Scientist: The target is an acylphosphatase from unclassified Bdellovibrionales, and the binder is a nanobody, each numbered sequentially along its chain.

Target: MQCFKFVVSGRVQGVCFRASTVRFVTKTHLNIRGYVKNVSNGDVEVLAQGDSESLDVLHGWLKKGPPLAKVLSVKVVKIDSFCNYDDFKITY

Starting design: QVQLVESGGGLVQAGGSLRLSCAASGLTVRDALMGWFRQAPGKEREFVAAIGFTGDEKYADSVKGRFTISRDNSKNTQYLQMNSLKPEDTAVYYCAASDSGRYYDSRSYDYWGQGTQVTVSS

Predicted structure:
Amino acid sequence: MQCFKFVVSGRVQGVCFRASTVRFVTKTHLNIRGYVKNVSNGDVEVLAQGDSESLDVLHGWLKKGPPLAKVLSVKVVKIDSFCNYDDFKITY
Amino acid sequence: QVQLVESGGGLVQAGGSLRLSCAASGLTVRDALMGWFRQAPGKEREFVAAIGFTGDEKYADSVKGRFTISRDNSKNTQYLQMNSLKPEDTAVYYCAASDSGRYYDSRSYDYWGQGTQVTVSS
């Protein structure tokens, strides 16, 4: 299990990005824990703990986002400390 | 505009080694799922190895312990080091890349090279 932070930039707020991310993780049965939230600079932040395949699948989806989104970049940061989450949900 | 260009194939004796390279343009190897597939004449294309953005490596059972996938992000290139080669490794080897993150399924790879021939003589 590894933990990564994804910072998604572009037209990504106000387009159901957070809800769509949670739905994708659930519908695809990814073994992912963490959160998705809006950041004040207009980005969407996803913290994800999971196995490598689940993380690769999530990373691929985040590059596209929901239909109304226009993703310009996804920055990936490995988190070396413990990620201690029980579920994956929207955080405010 | 993604291009994947393989090199390093050739003729080698059984027990020998080859290193395949796949230079990428139009995508960043660091950020993609990169893979190798192979196809022998009259057979279906089969999975050989893949490396994800996390650095995790996956191998077909038939090549475990003999083949090593790697990447050099500064050169935007992935490699397949093939050791202890056997005649049954003879095939065209294809570099592949995916944005979707499914390691083993060739249908989830969006981009493919033209292939490089590897021939292992007994």

How does the nanobody sit?

Colleague: Every structure and effect on binding here is a model's prediction, with no assay behind it. In CDR2, the binder's Phe53 lies against target Phe4, Phe6, Leu55, Asp56, His59 and Val76, where helix meets strands. The binder's Thr54 and Asp56 hydrogen-bond to target Ser52. In CDR3, Asp99 and Arg102 form salt bridges with target Lys63 and Glu53 respectively, and Tyr103 hydrogen-bonds to target Asp56. In CDR1, Asp31 has a backbone hydrogen bond to target Lys63.

Scientist: Each trial alters the current lead, initially this design. Describe how Ala32Tyr + Asp99Gln + Gly101Lys binds in comparison.

Colleague: It is predicted to bind more weakly. Gln99 lacks the charge that pairs with target Lys63, and bulk arrives at CDR1 position 32 and at position 101, beside the target helix. The model cannot place the variant reliably, so the cause stays open.

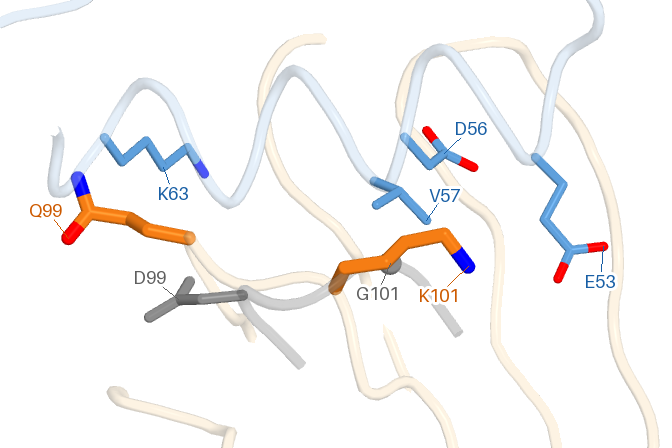
Asp99Gln and Gly101Lys near target Glu53, Asp56, Val57 and Lys63, with old side chains gray, new ones orange and target residues blue. Each close-up shows one of several predicted models, with close polar atoms joined by dashes; the description keeps to bonds found in a majority of the models.

Scientist: What does Ala32Gly + Ser100Asp + Tyr103Phe do to binding?

Colleague: It impairs predicted binding, and the docking becomes uncertain. Phe103 lacks the hydroxyl for bonding to target Asp56, while Asp100 brings negative charge near that same acid. Gly32 might also loosen CDR1.

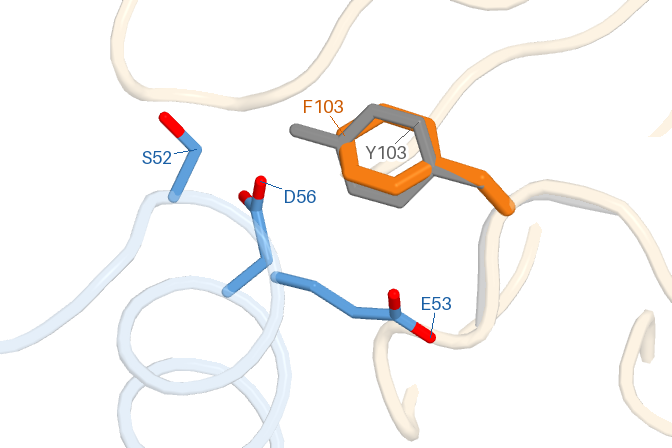
Tyr103Phe beside target Ser52, Glu53 and Asp56.

Scientist: Does Arg30Ser + Gly52Tyr + Asp99Ser retain less affinity than the current lead?

Colleague: No, it is predicted to hold far more, and becomes the current lead. Where Gly52 in CDR2 only grazes target Asp56, Tyr52 rests against target Ser52, Glu53 and Asp56, plausibly filling empty space. Thr54 gains a backbone hydrogen bond to target Gln2, while position 30 has no steady contact either way. The gain comes despite losing the salt bridges from positions 99 and 102 and the backbone bonds from Asp31 and Phe53.

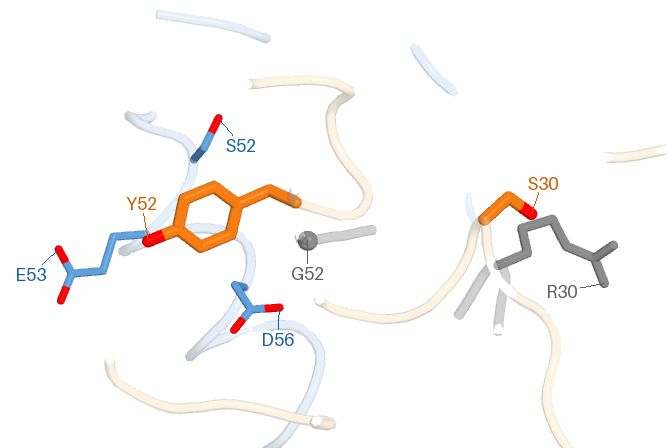
Gly52Tyr and Arg30Ser, shown with target Ser52, Glu53 and Asp56.

Scientist: True or false: Asp31Val + Ser100Leu changes binding very little.

Colleague: False; predicted binding deteriorates. Val31 packs against target His59, which Asp31 only brushes, and Leu100 skims the target helix. Greasy side chains may suit these fairly polar surroundings poorly, but the contacts give no clear explanation.

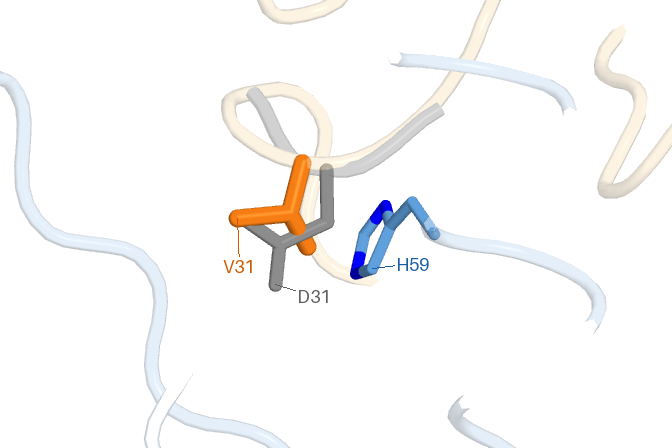
Asp31Val next to target His59.

Scientist: Is Phe53Tyr + Ser100Glu predicted to be the better binder?

Colleague: No, far worse, with no dependable placement. Tyr53 adds a hydroxyl to a ring seated among largely nonpolar target residues, where burying it could be costly. Glu100 may also be repelled by target Asp56.

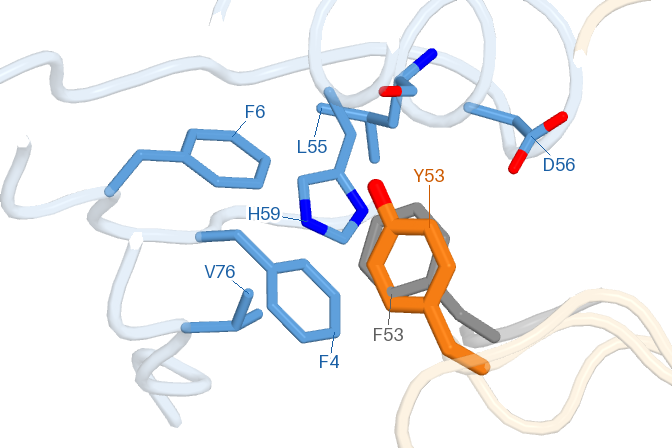
Phe53Tyr among target Phe4, Phe6, Leu55, Asp56, His59 and Val76.

Scientist: How does Leu33Asn + Tyr52Asn + Phe53Thr compare with the current lead?

Colleague: It is expected to bind far more weakly. Both CDR2 rings give way to small polar side chains, probably too short to cover the same surface. Leu33 in CDR1, which lightly touches target Asp56, turns polar too. No convincing complex emerges.

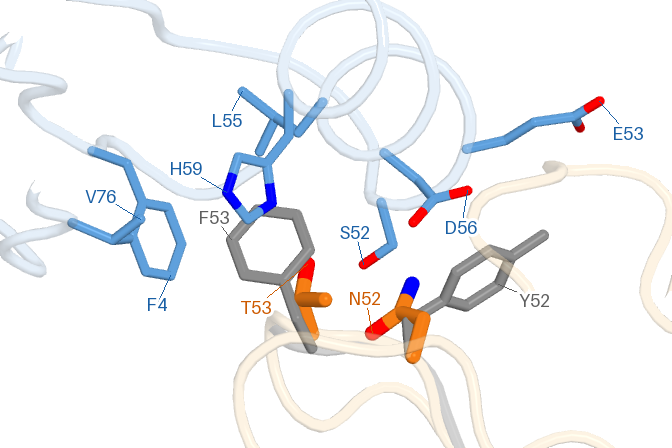
Phe53Thr and Tyr52Asn laid onto the earlier design's pose, near target Phe4, Ser52, Glu53, Leu55, Asp56, His59 and Val76.

Scientist: Explain what Asp31Tyr + Leu33Ile does to binding.

Colleague: It severely impairs binding in the model and leaves the pose unresolved. The original residues have only glancing contacts with the target helix, which don't explain so large a loss. A bulky ring and a beta-branched side chain might distort CDR1.

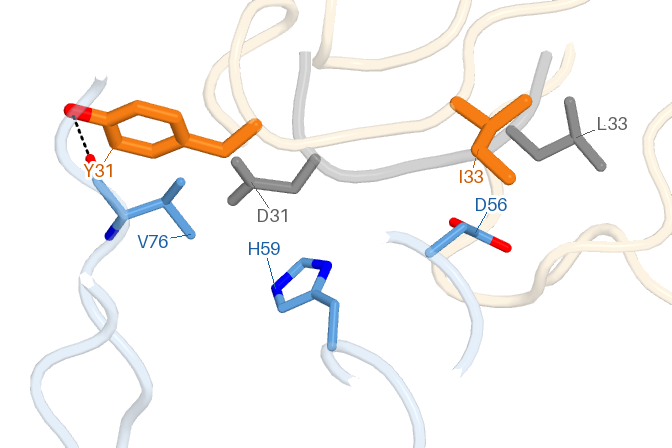
Asp31Tyr and Leu33Ile near target Asp56, His59 and Val76.

Scientist: Does Tyr52Gly + Ser99Asp + Ser100Ala retain less affinity?

Colleague: Yes, far less by prediction. Asp99 recovers its salt bridge to target Lys63, the backbone bonds from Asp31 and Phe53 return, and Ala100 nestles against target Gly60. But Tyr52's packing disappears, along with Thr54's bonds to target Gln2. I infer that the ring's arrangement is worth more than the recovered polar contacts.

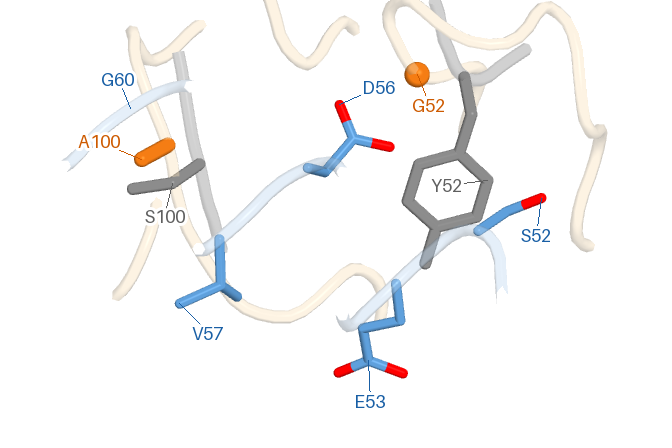
Tyr52Gly and Ser100Ala with target Ser52, Glu53, Asp56, Val57 and Gly60.

Scientist: True or false: Glu57Thr + Ser98Ala makes little difference to binding.

Colleague: False; computed binding improves, and this becomes the current lead. Neither position, in CDR2 and CDR3 respectively, steadily touches the target before or after. Gly101 gains a backbone hydrogen bond to target Asp56, while Thr54 loses a bond to target Gln2. The benefit may be indirect, through loop shape or less negative charge facing an acidic helix.

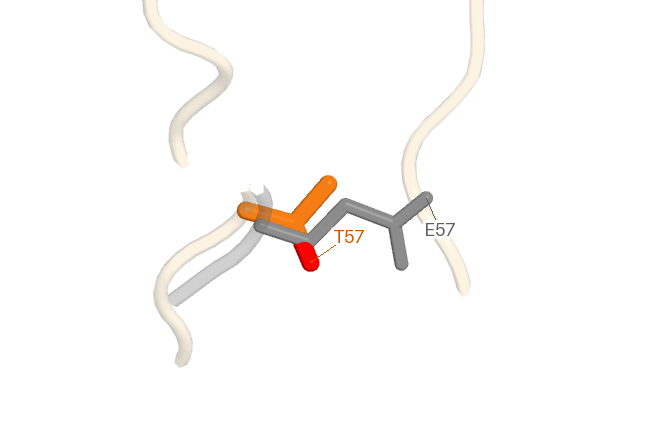
Glu57Thr, with no target residue close enough to draw.

Scientist: Is Tyr52Trp + Phe53Met predicted to bind better?

Colleague: No, far worse. Trp52 covers the same target residues as tyrosine, but Met53 keeps only target Phe4, Phe6 and His59, giving up Leu55, Asp56 and Val76. Thr54 leaves target Leu55, and Ser100 and Gly101 lose their hold on target Asp56. New contacts from Asp31 and Thr54 apparently don't compensate. A flexible methionine may fill this site less fully than a flat ring.

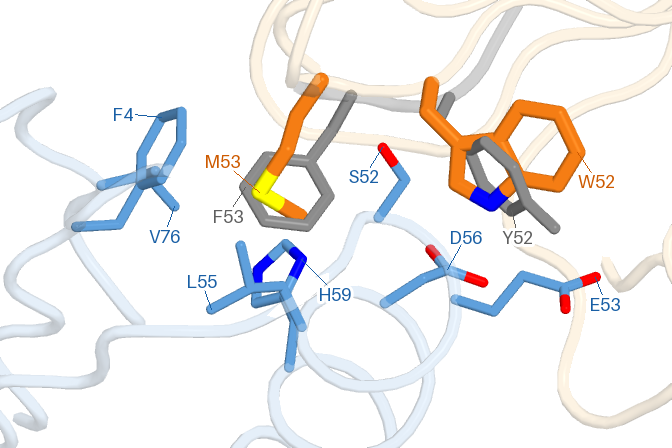
Phe53Met and Tyr52Trp against target Phe4, Ser52, Glu53, Leu55, Asp56, His59 and Val76.

Scientist: Describe how Arg102Pro + Asp110Gln binds relative to the current lead.

Colleague: It is predicted to bind more tightly and takes over as the current lead. Arg102 has already lost its salt bridge, and neither CDR3 position contacts the target steadily, before or after. Proline might stiffen the loop beside Gly101, but the contacts don't account for the gain.

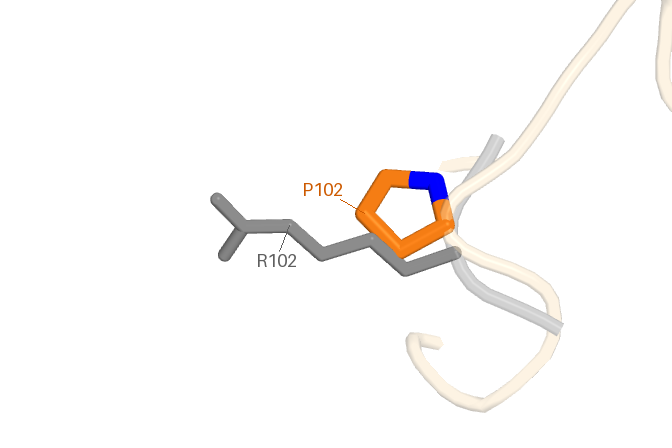
Arg102Pro, with no target residue within drawing range.

Scientist: What is the effect of Tyr52Gly + Thr57Glu + Ala98Ser?

Colleague: It sharply impairs predicted binding, with no trustworthy pose. These replacements restore starting residues and remove the ring lying on target Ser52, Glu53 and Asp56. Ser99 stays this time, so that serine seems insufficient to sustain the improvement.

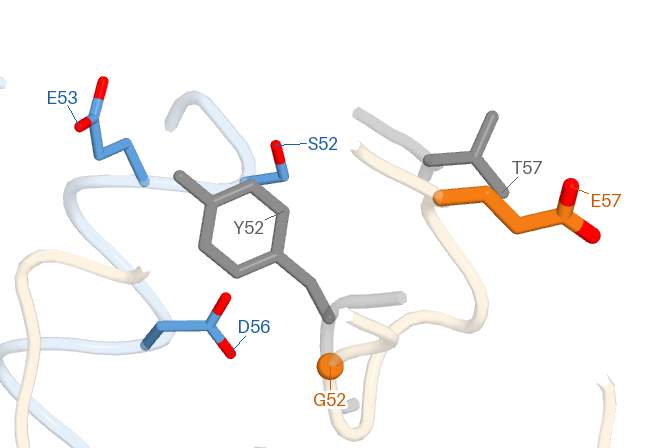
Tyr52Gly and Thr57Glu, shown with target Ser52, Glu53 and Asp56.

Scientist: Does Tyr52Trp + Phe53Trp retain less affinity?

Colleague: Yes, the prediction is far less. Both positions stay aromatic, yet the model finds no settled docking. Adjacent tryptophans may be too bulky for the surface that tyrosine and phenylalanine cover.

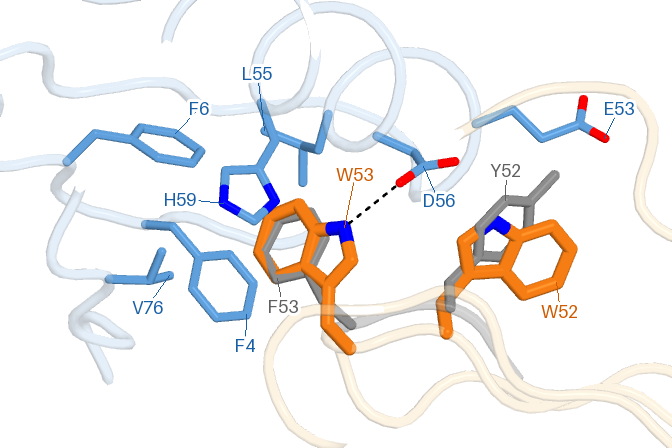
Phe53Trp and Tyr52Trp near target Phe4, Phe6, Glu53, Leu55, Asp56, His59 and Val76.

Scientist: True or false: Phe53Trp + Ser99Trp hardly changes binding.

Colleague: False; modelled binding deteriorates greatly. Trp53 keeps phenylalanine's packing partners and hydrogen-bonds to target Asp56, while Trp99 merely brushes the helix. The binder's Lys58 gains a salt bridge to target Glu53, but the binder's Asp56 also approaches that acid, a likely repulsion. Asp31 loses its backbone bond to target Lys63, present again in the current lead, and Ser100 loses its packing on target Asp56. The extra bulk may shift the fit.

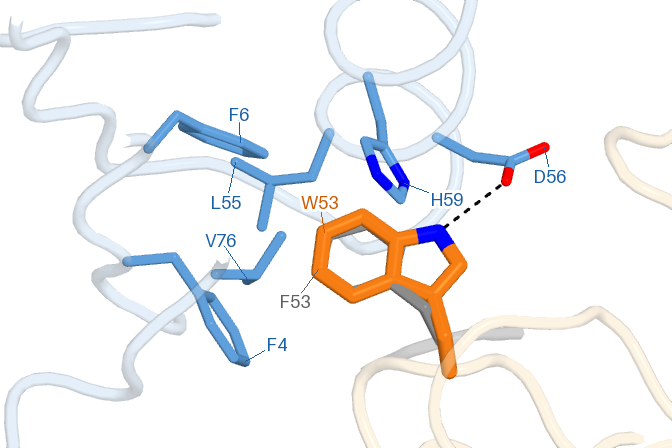
Phe53Trp among target Phe4, Phe6, Leu55, Asp56, His59 and Val76.

Scientist: Is Leu33Phe + Phe53Leu + Ser100Tyr predicted to be better?

Colleague: No, far worse, and its position on the target is uncertain. Leu53 stays hydrophobic but lacks a flat face for target Phe4 and Phe6. The new rings at 33 and 100 could also crowd target Asp56.

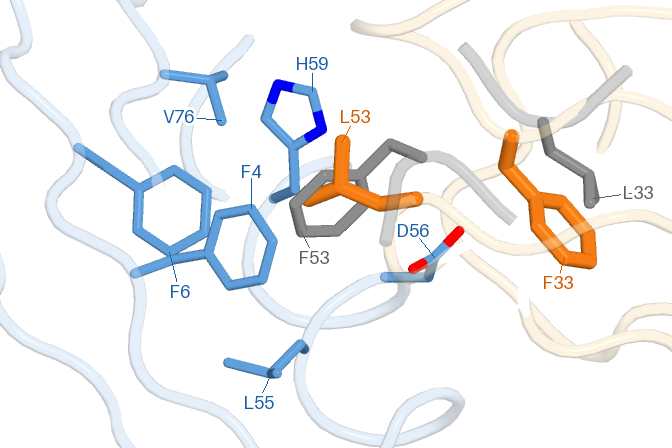
Phe53Leu and Leu33Phe with target Phe4, Phe6, Leu55, Asp56, His59 and Val76.

Scientist: How does Asp31Asn + Ser99Trp + Ser100Leu bind in comparison?

Colleague: Far more weakly, according to the model. Trp99 packs against target Lys63, and Leu100 against target Val57 instead of Asp56, while Asn31 lacks the backbone bond to target Lys63. Larger CDR3 side chains find contacts, but perhaps displace better ones.

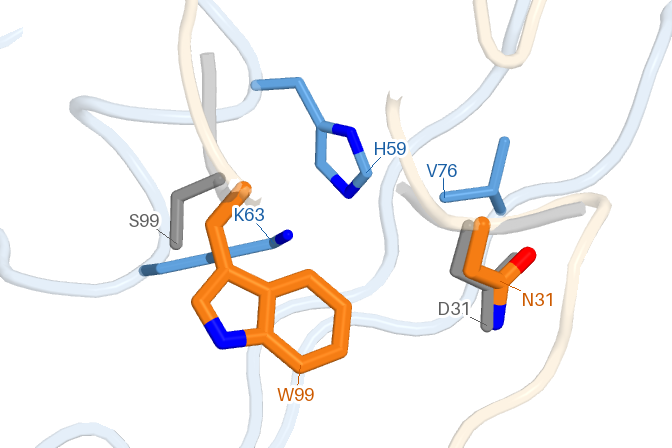
Asp31Asn and Ser99Trp near target His59, Lys63 and Val76.

Scientist: Explain what Tyr52Gln + Phe53Thr + Ser100Arg does to binding.

Colleague: It is predicted to impair binding heavily, leaving no credible pose. Arg100 could in principle pair with target Asp56, but both CDR2 rings are gone, probably taking the central packing with them.

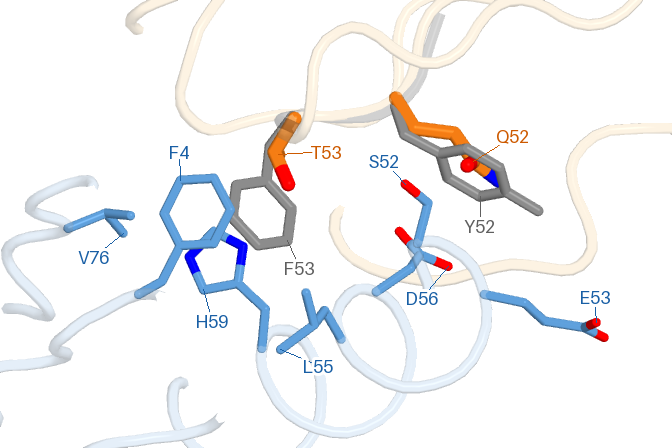
Phe53Thr and Tyr52Gln laid onto the earlier design's pose, near target Phe4, Ser52, Glu53, Leu55, Asp56, His59 and Val76.

Scientist: Which design is best overall?

Colleague: The one carrying Arg30Ser + Gly52Tyr + Glu57Thr + Ser98Ala + Asp99Ser + Arg102Pro + Asp110Gln. It is predicted to bind far better than the start, with a confidently modelled interface.

Final design: QVQLVESGGGLVQAGGSLRLSCAASGLTVSDALMGWFRQAPGKEREFVAAIYFTGDTKYADSVKGRFTISRDNSKNTQYLQMNSLKPEDTAVYYCAAASSGPYYDSRSYQYWGQGTQVTVSS

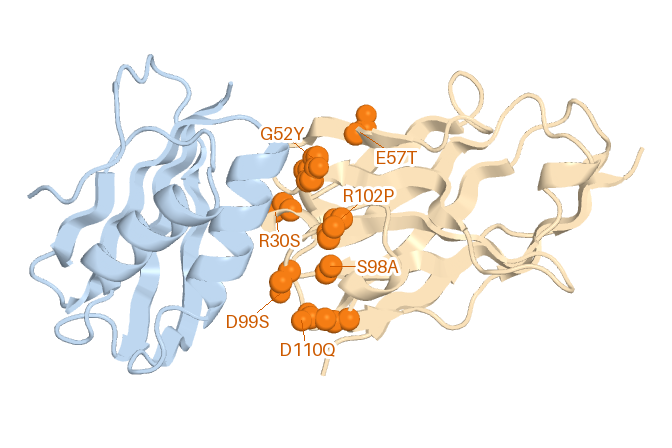
The whole final complex, with the target pale blue, the binder pale orange and side chains that differ from the start as orange spheres.

Scientist: What does this target want from a binder?

Colleague: The predictions favor adjacent aromatic rings in CDR2: Phe53 in the patch around target Phe4, Phe6, Leu55 and Val76, and Tyr52 over target Ser52, Glu53 and Asp56. Small polar residues complete that loop's contacts, with the binder's Thr54 and Asp56 bonding to target Ser52, and Thr54 also reaching target Gln2. Elsewhere they favor Asp31, with its backbone bond to target Lys63, and a compact Ser99, Ser100 and Gly101 stretch along the helix, the glycine bonding to target Asp56. The starting salt bridges appear dispensable.

Since replacements always come in groups, individual effects remain inferences. Still, the predictions argue against shrinking or enlarging either ring, disturbing Asp31 or Leu33, and putting bulky side chains at 99 or 100, or acidic ones at 100, beside target Asp56.